Biochemist: The target is a bacterial UPF0033 domain-containing protein, with this sequence: MSETNDQKNILPDAEIDLGEMGCGDLIIALMKALKLLKDGQVMKVRSLDSGAQADIPSWCRMRGHVFLAGPCGENNEYYYIKKGGCT

The starting binder is a 122-residue nanobody: ELQLVESGGGLVQAGGSLTVSCAASGRTFSNNAMAWSRQAPGKERELVAGILINGRTYYADTVKGRFTISRDNAKNTLYLQMNSLKPEDTAMYYCAAMSYNLIRIHGPYDYWGQGTQVTVSG

With each chain numbered sequentially rather than by an antibody scheme, where does the nanobody sit?

Structural biologist: Its CDR2 and CDR3 loops meet the target's strand from Ala14 to Asp17, the loop just before it, and a helix bearing Lys32, Ala33 and Leu36. Every effect we discuss comes from rating the interface of a predicted structure, so structures and outcomes alike are computed, not measured.

Biochemist: What does Arg104→Phe do in CDR3?

Structural biologist: It is predicted to impair binding, so the starting design remains the current lead. Arg104 only grazes the target's Asp13, Ala14 and Leu36. The mutant cannot be placed reliably, which leaves no contacts to explain the decline.

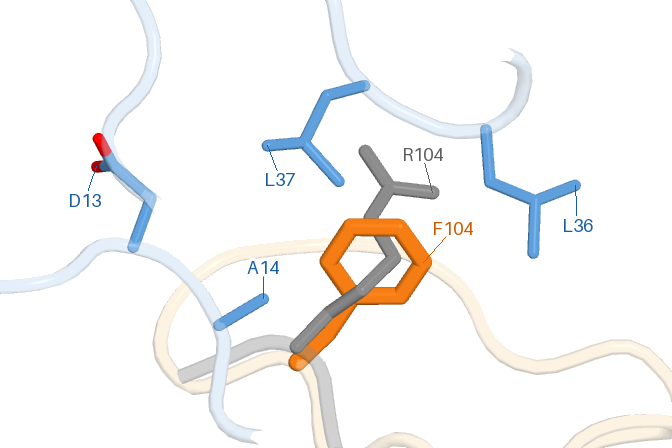
Arg104→Phe, with the old side chain gray, the new one orange, and target residues Asp13, Ala14, Leu36 and Leu37 blue. Only one of the repeated predictions is pictured each time, with dashes for its possible hydrogen bonds; some don't hold up in repeat predictions, and the text doesn't count them.

Biochemist: And Leu52→Phe, in CDR2?

Structural biologist: Predicted affinity is far higher, and this mutant becomes the current lead. Leucine rests against the target's Ile16 and Asp17, while phenylalanine also reaches Glu15. The binder's Arg56 gains a salt bridge to Glu15, and its Asn101 gains hydrogen bonds to the Asp17 backbone, though its Tyr100 loses some contact with the helix. The broader ring may seat both loops better along the strand.

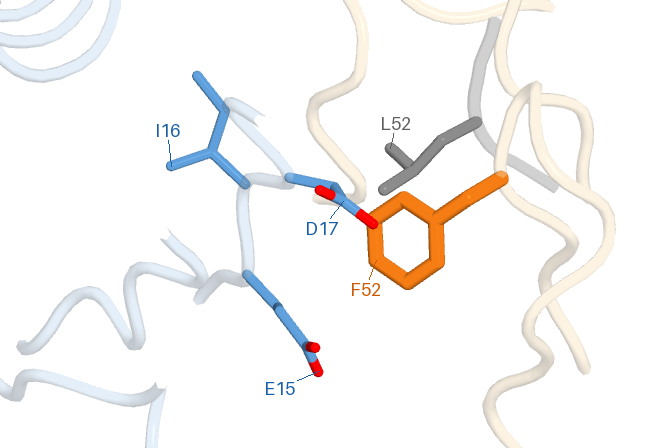
Leu52→Phe beside target residues Glu15, Ile16 and Asp17.

Biochemist: With Phe52 kept, what about Arg56→Ile in the same loop?

Structural biologist: That is predicted to impair binding severely. Arg56 forms salt bridges with the target's Glu15 and Asp17 and a hydrogen bond with Tyr78, despite lying near the target's positive Arg46. An isoleucine side chain can make none of those bonds, a likely cause, although the mutant's position is uncertain.

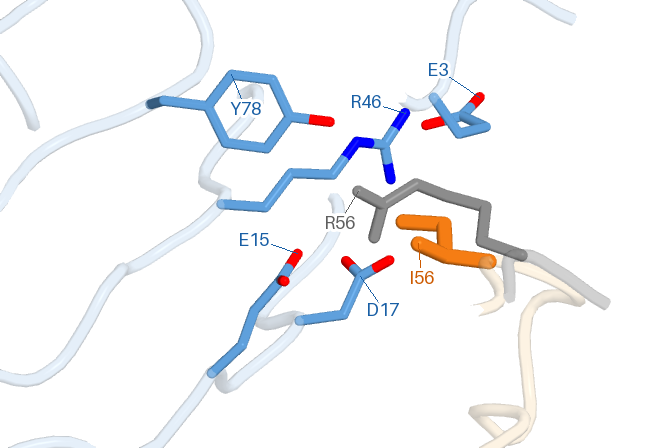
Arg56→Ile, laid onto the earlier design's pose, with target residues Glu15, Asp17, Arg46 and Tyr78.

Biochemist: How do Tyr100→Leu and Arg104→Phe fare together in CDR3?

Structural biologist: The pair is predicted to improve binding, and both edits join the current lead. Tyr100 lies against the target's Lys32 and Leu36, whereas Leu100 meets Lys32 and Ala33. Phe104 covers the target's Ala14, Leu36 and Leu37, as arginine does in this background, but without bringing a charge to that nonpolar patch. Neither edit can take sole credit, since the unfavorable result for Phe104 alone comes from a design lacking Phe52.

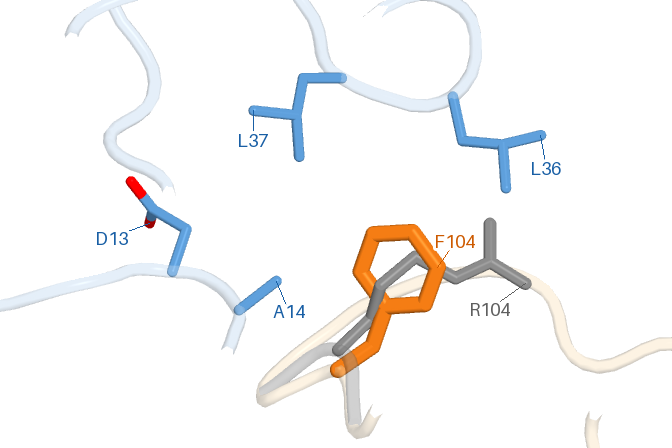
Arg104→Phe with target residues Asp13, Ala14, Leu36 and Leu37.

Biochemist: What follows from Phe104→Ile?

Structural biologist: Predicted affinity is higher again, making this the current lead. Ile104 keeps the target's Ala14 and Leu36 but gives up Leu37, and the binder's Pro108 now settles against Leu36. A more compact hydrophobic side chain may let the loop close in on the helix.

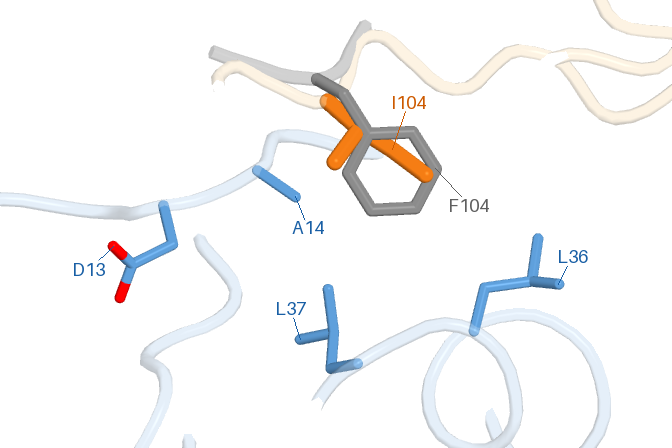
Phe104→Ile near target residues Asp13, Ala14, Leu36 and Leu37.

Biochemist: Staying in CDR3, what about Asn101→Arg?

Structural biologist: This mutant has much lower predicted affinity. Asn101 nestles against the target's Asp17 and hydrogen-bonds to its backbone. Arginine keeps the bonds but leans on the target's Ile16 and Met21 instead, while the binder's Met98 and Leu100 lose their helix contacts. Accommodating the long side chain seems to shift the loop, and new contacts at binder positions 105 and 106 do not compensate.

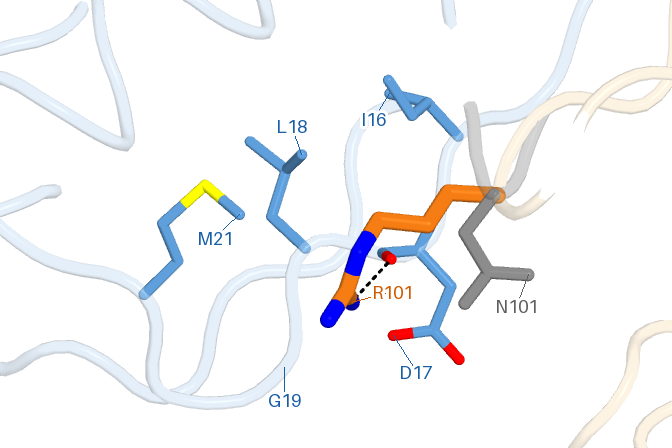
Asn101→Arg with target residues Ile16, Asp17, Leu18, Gly19 and Met21.

Biochemist: And Ile105→His, further along the loop?

Structural biologist: Predicted affinity is essentially unchanged, and the current lead keeps isoleucine. Both residues touch the target's Asp13 and pair with it backbone to backbone. Histidine adds a hydrogen bond to the target's Pro12 backbone without evident benefit, suggesting that the main chain matters more here than the side chain.

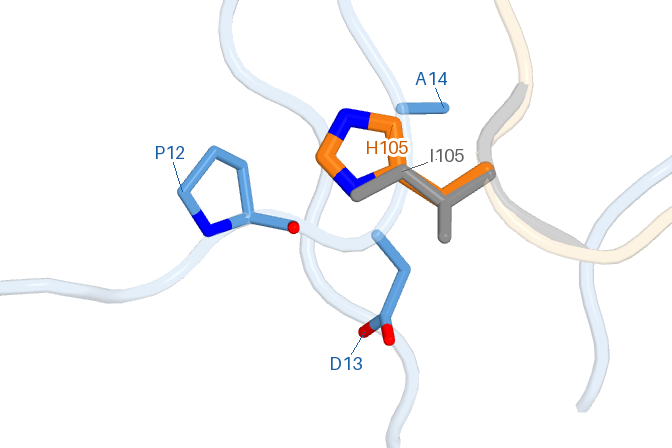
Ile105→His beside target residues Pro12, Asp13 and Ala14.

Biochemist: What about an edit in each loop, Phe52→Ile with Leu102→Ile?

Structural biologist: Together they are predicted to impair binding greatly. Ile52 retains only the target's Asp17, losing Glu15 and Ile16. Leu102 sits against the target's Ile16, Ala33 and Met43; Ile102 trades Ala33 for Ala14 and Leu36, and the binder's Pro108 leaves Leu36. Losing the ring's coverage of the strand is a plausible cause, but this mutant does not separate the edits.

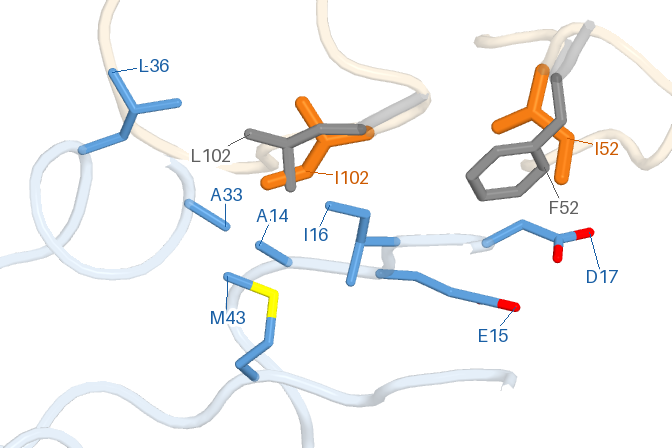
Phe52→Ile and Leu102→Ile with target residues Ala14 through Asp17, Ala33, Leu36 and Met43.

Biochemist: How does Asn101→Ile compare with the current lead?

Structural biologist: Its predicted affinity is far lower. No dependable arrangement of the complex emerges, so the fate of asparagine's contacts with the target's Asp17 is unclear. A branched, nonpolar side chain may simply suit this polar spot poorly.

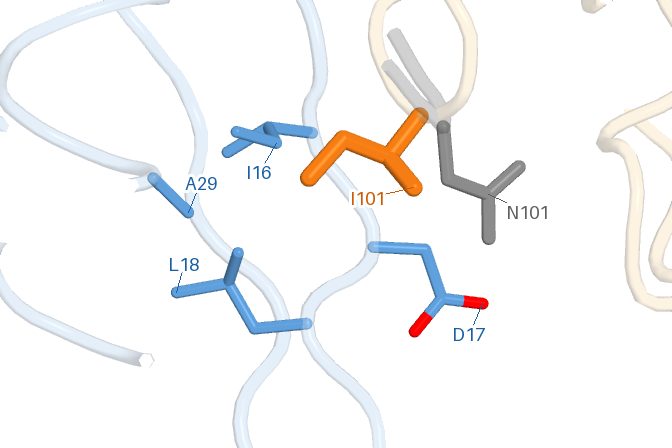
Asn101→Ile with target residues Ile16, Asp17, Leu18 and Ala29.

Biochemist: And Asn101→Leu?

Structural biologist: Leucine, too, is predicted to impair binding sharply. It preserves the main-chain pairing with the target's Asp17 but loses the additional hydrogen bond to that backbone, and rests on Ile16 instead. The binder's Arg56 also loses its bridge to the target's Glu15, and contact with the helix thins. Leucine is close to asparagine in size, so the polar amide probably matters.

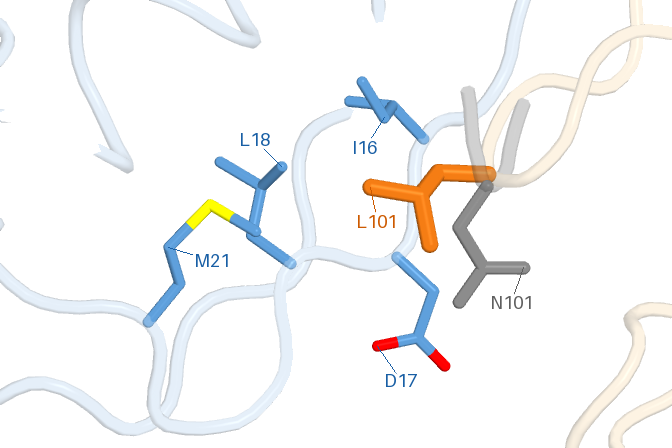
Asn101→Leu near target residues Ile16, Asp17, Leu18 and Met21.

Biochemist: What happens with Ile105→Pro?

Structural biologist: Predicted affinity is lower. The main-chain hydrogen bond to the target's Asp13 disappears, and proline merely brushes Asp13 and Ala14. Proline has no backbone NH to donate and restricts the loop's shape, which could explain why it is costly where histidine is tolerated.

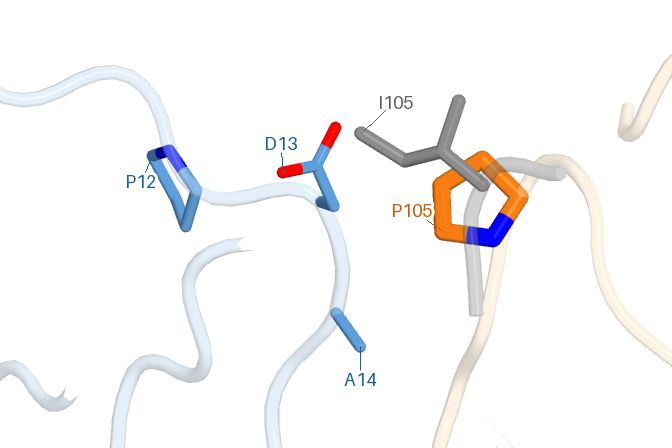
Ile105→Pro beside target residues Pro12, Asp13 and Ala14.

Biochemist: And Ile104→Met?

Structural biologist: It leaves predicted binding about level, so Ile104 stays. Methionine holds the target's Ala14 and Leu36 and extends to Leu37. The binder's His106 gains hydrogen bonds to the target's Asp13, while Pro108 in the same loop loses its contact with Leu36. The patch appears to accept either aliphatic side chain.

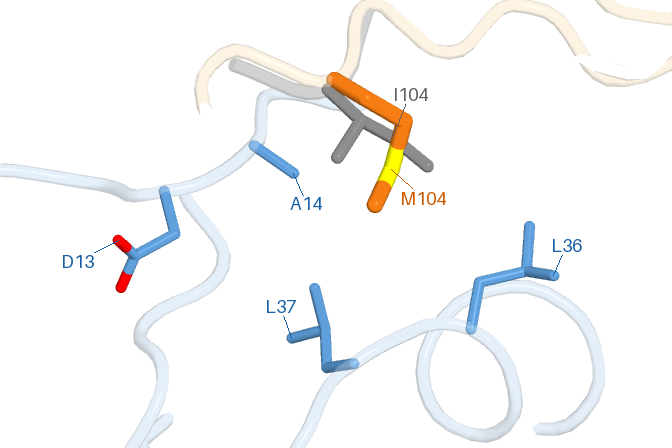
Ile104→Met with target residues Asp13, Ala14, Leu36 and Leu37.

Biochemist: What does Leu102→Asn do?

Structural biologist: It gives much lower predicted affinity. Of leucine's target partners, Ile16, Ala33 and Met43, asparagine keeps only Ile16, and the binder's Asn101, Ile104 and Pro108 each lose some packing. Burying an amide among hydrophobic groups costs it its bonds to water, which is probably the difficulty here.

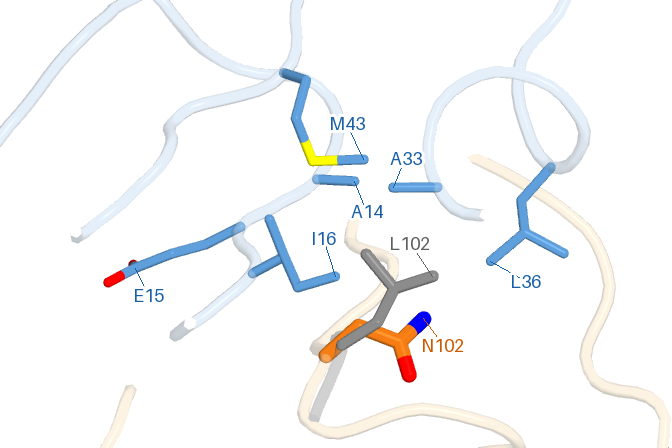
Leu102→Asn among target residues Ala14, Ile16, Ala33, Leu36 and Met43.

Biochemist: How about the adjacent CDR3 edits Ile103→Arg and Ile104→Asn?

Structural biologist: They are predicted to impair binding heavily. In the current lead, Ile103 pairs its backbone with the target's Glu15, and Ile104 covers the target's Ala14 and Leu36. The mutant has no trustworthy placement. Polar residues might unsettle this stretch, but the blame cannot be divided between them.

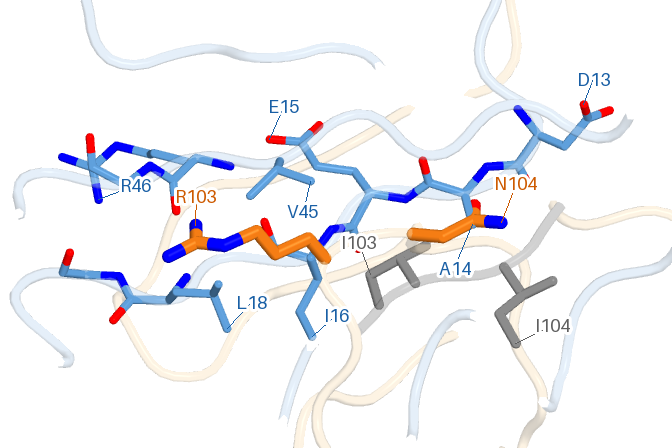
Ile103→Arg and Ile104→Asn, laid onto the earlier design's pose, with target residues including Asp13 through Ile16 and Arg46.

Biochemist: And Arg56→Lys combined with Ile104→Thr?

Structural biologist: Predicted affinity is lower for this mutant. Lys56 keeps the bonds to the target's Glu15 and Tyr78, but loses the Asp17 bridge and lies near the target's like-charged Lys44. Thr104 only skims the target's Asp13 and Ala14, leaving Leu36. Either edit could contribute; arginine's broad, forked tip seems better able than lysine's amine to span both acids.

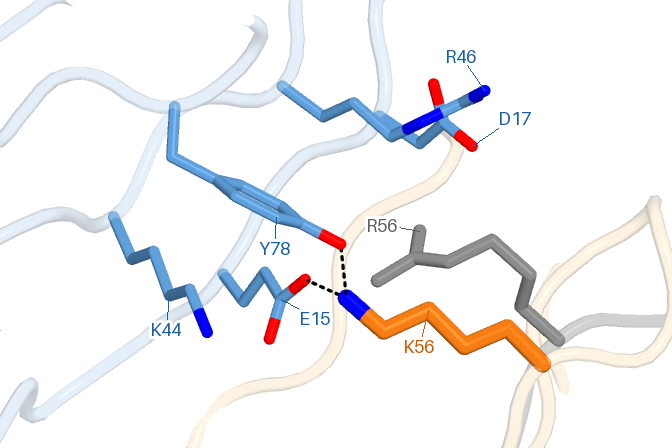
Arg56→Lys with target residues Glu15, Asp17, Lys44, Arg46 and Tyr78.

Biochemist: What about Asn101→Val with Ile104→Ala?

Structural biologist: That combination is predicted to impair binding strongly. It removes the amide beside the target's Asp17 and most of the side chain covering Ala14 and Leu36. The modelled complex is too uncertain to show new contacts, though the outcome is consistent with the other replacements of the binder's Asn101.

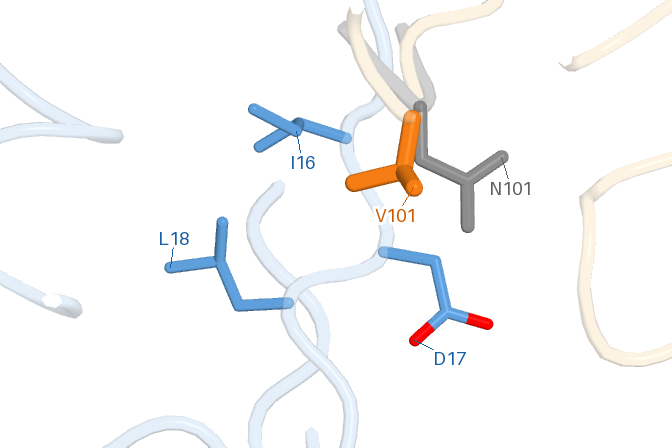
Asn101→Val near target residues Ile16, Asp17 and Leu18.

Biochemist: How does Arg56→Tyr fare?

Structural biologist: With tyrosine, predicted affinity is lower. It lies against the target's Arg46 and hydrogen-bonds to it, removing the close approach of positive charges. However, the bridges to the target's Glu15 and Asp17 and the bond to Tyr78 are gone. Those attractions apparently outweigh the repulsion that comes with arginine.

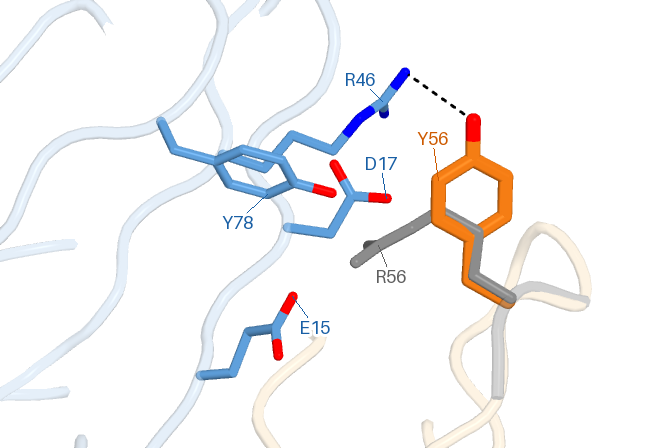
Arg56→Tyr beside target residues Glu15, Asp17, Arg46 and Tyr78.

Biochemist: And Leu102→Ile with Ile104→Ala?

Structural biologist: This pair is predicted to impair binding. Ile102 keeps leucine's partners and adds the target's Ala14 and Leu36, but Ala104 scarcely reaches the target, and the binder's Pro108 comes off Leu36. Lost bulk at position 104 may be responsible, although neither edit is seen alone.

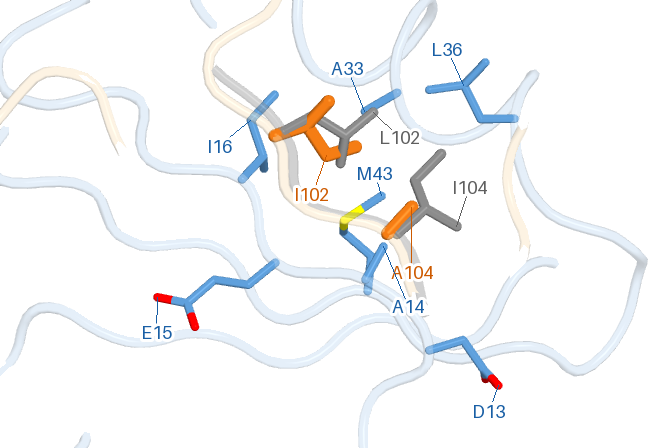
Leu102→Ile and Ile104→Ala with target residues Asp13 through Ile16, Ala33, Leu36 and Met43.

Biochemist: Which design ranks best overall?

Structural biologist: The current lead, carrying Leu52→Phe, Tyr100→Leu and Arg104→Ile. Its predicted affinity is far higher than the starting design's, and its interface is modelled with confidence. Its sequence is: ELQLVESGGGLVQAGGSLTVSCAASGRTFSNNAMAWSRQAPGKERELVAGIFINGRTYYADTVKGRFTISRDNAKNTLYLQMNSLKPEDTAMYYCAAMSLNLIIIHGPYDYWGQGTQVTVSG

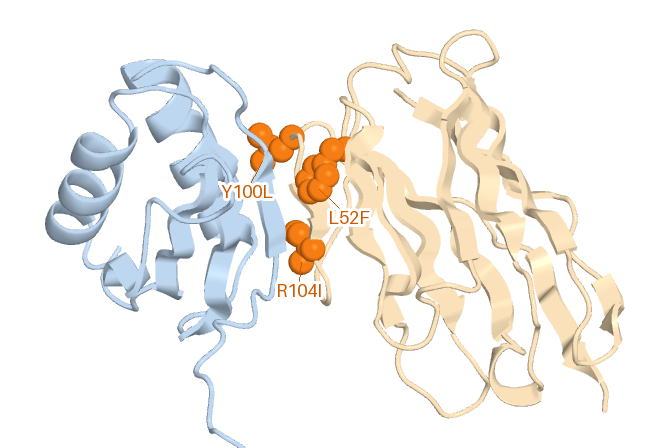
The whole final complex, with the target pale blue, the binder pale orange, and side chains that differ from the start as orange spheres.

Biochemist: So what does this target want from a binder?

Structural biologist: The predictions favor a CDR3 that runs alongside the target's strand, with binder positions 101, 103 and 105 pairing backbone to backbone with Asp17, Glu15 and Asp13, respectively. Asparagine is strongly preferred at 101 among the residues compared, while 105 accepts isoleucine or histidine.

Between the target's strand and helix, they favor hydrophobic side chains: leucine at binder position 102 and isoleucine or methionine at 104. The binder's Met98, Leu100 and Pro108 also line the helix, though their individual worth is not established. In CDR2, they favor phenylalanine at 52 across the strand and arginine at 56 bridging the target's Glu15 and Asp17, with the binder's Asn54 adding a hydrogen bond to Asp17.

They argue against giving up that arginine, putting a long or nonpolar side chain at 101, burying a polar one at 102, or interrupting the backbone pairing with proline at 105. Small or polar residues at 104 also look unfavorable, although that evidence comes only from paired edits.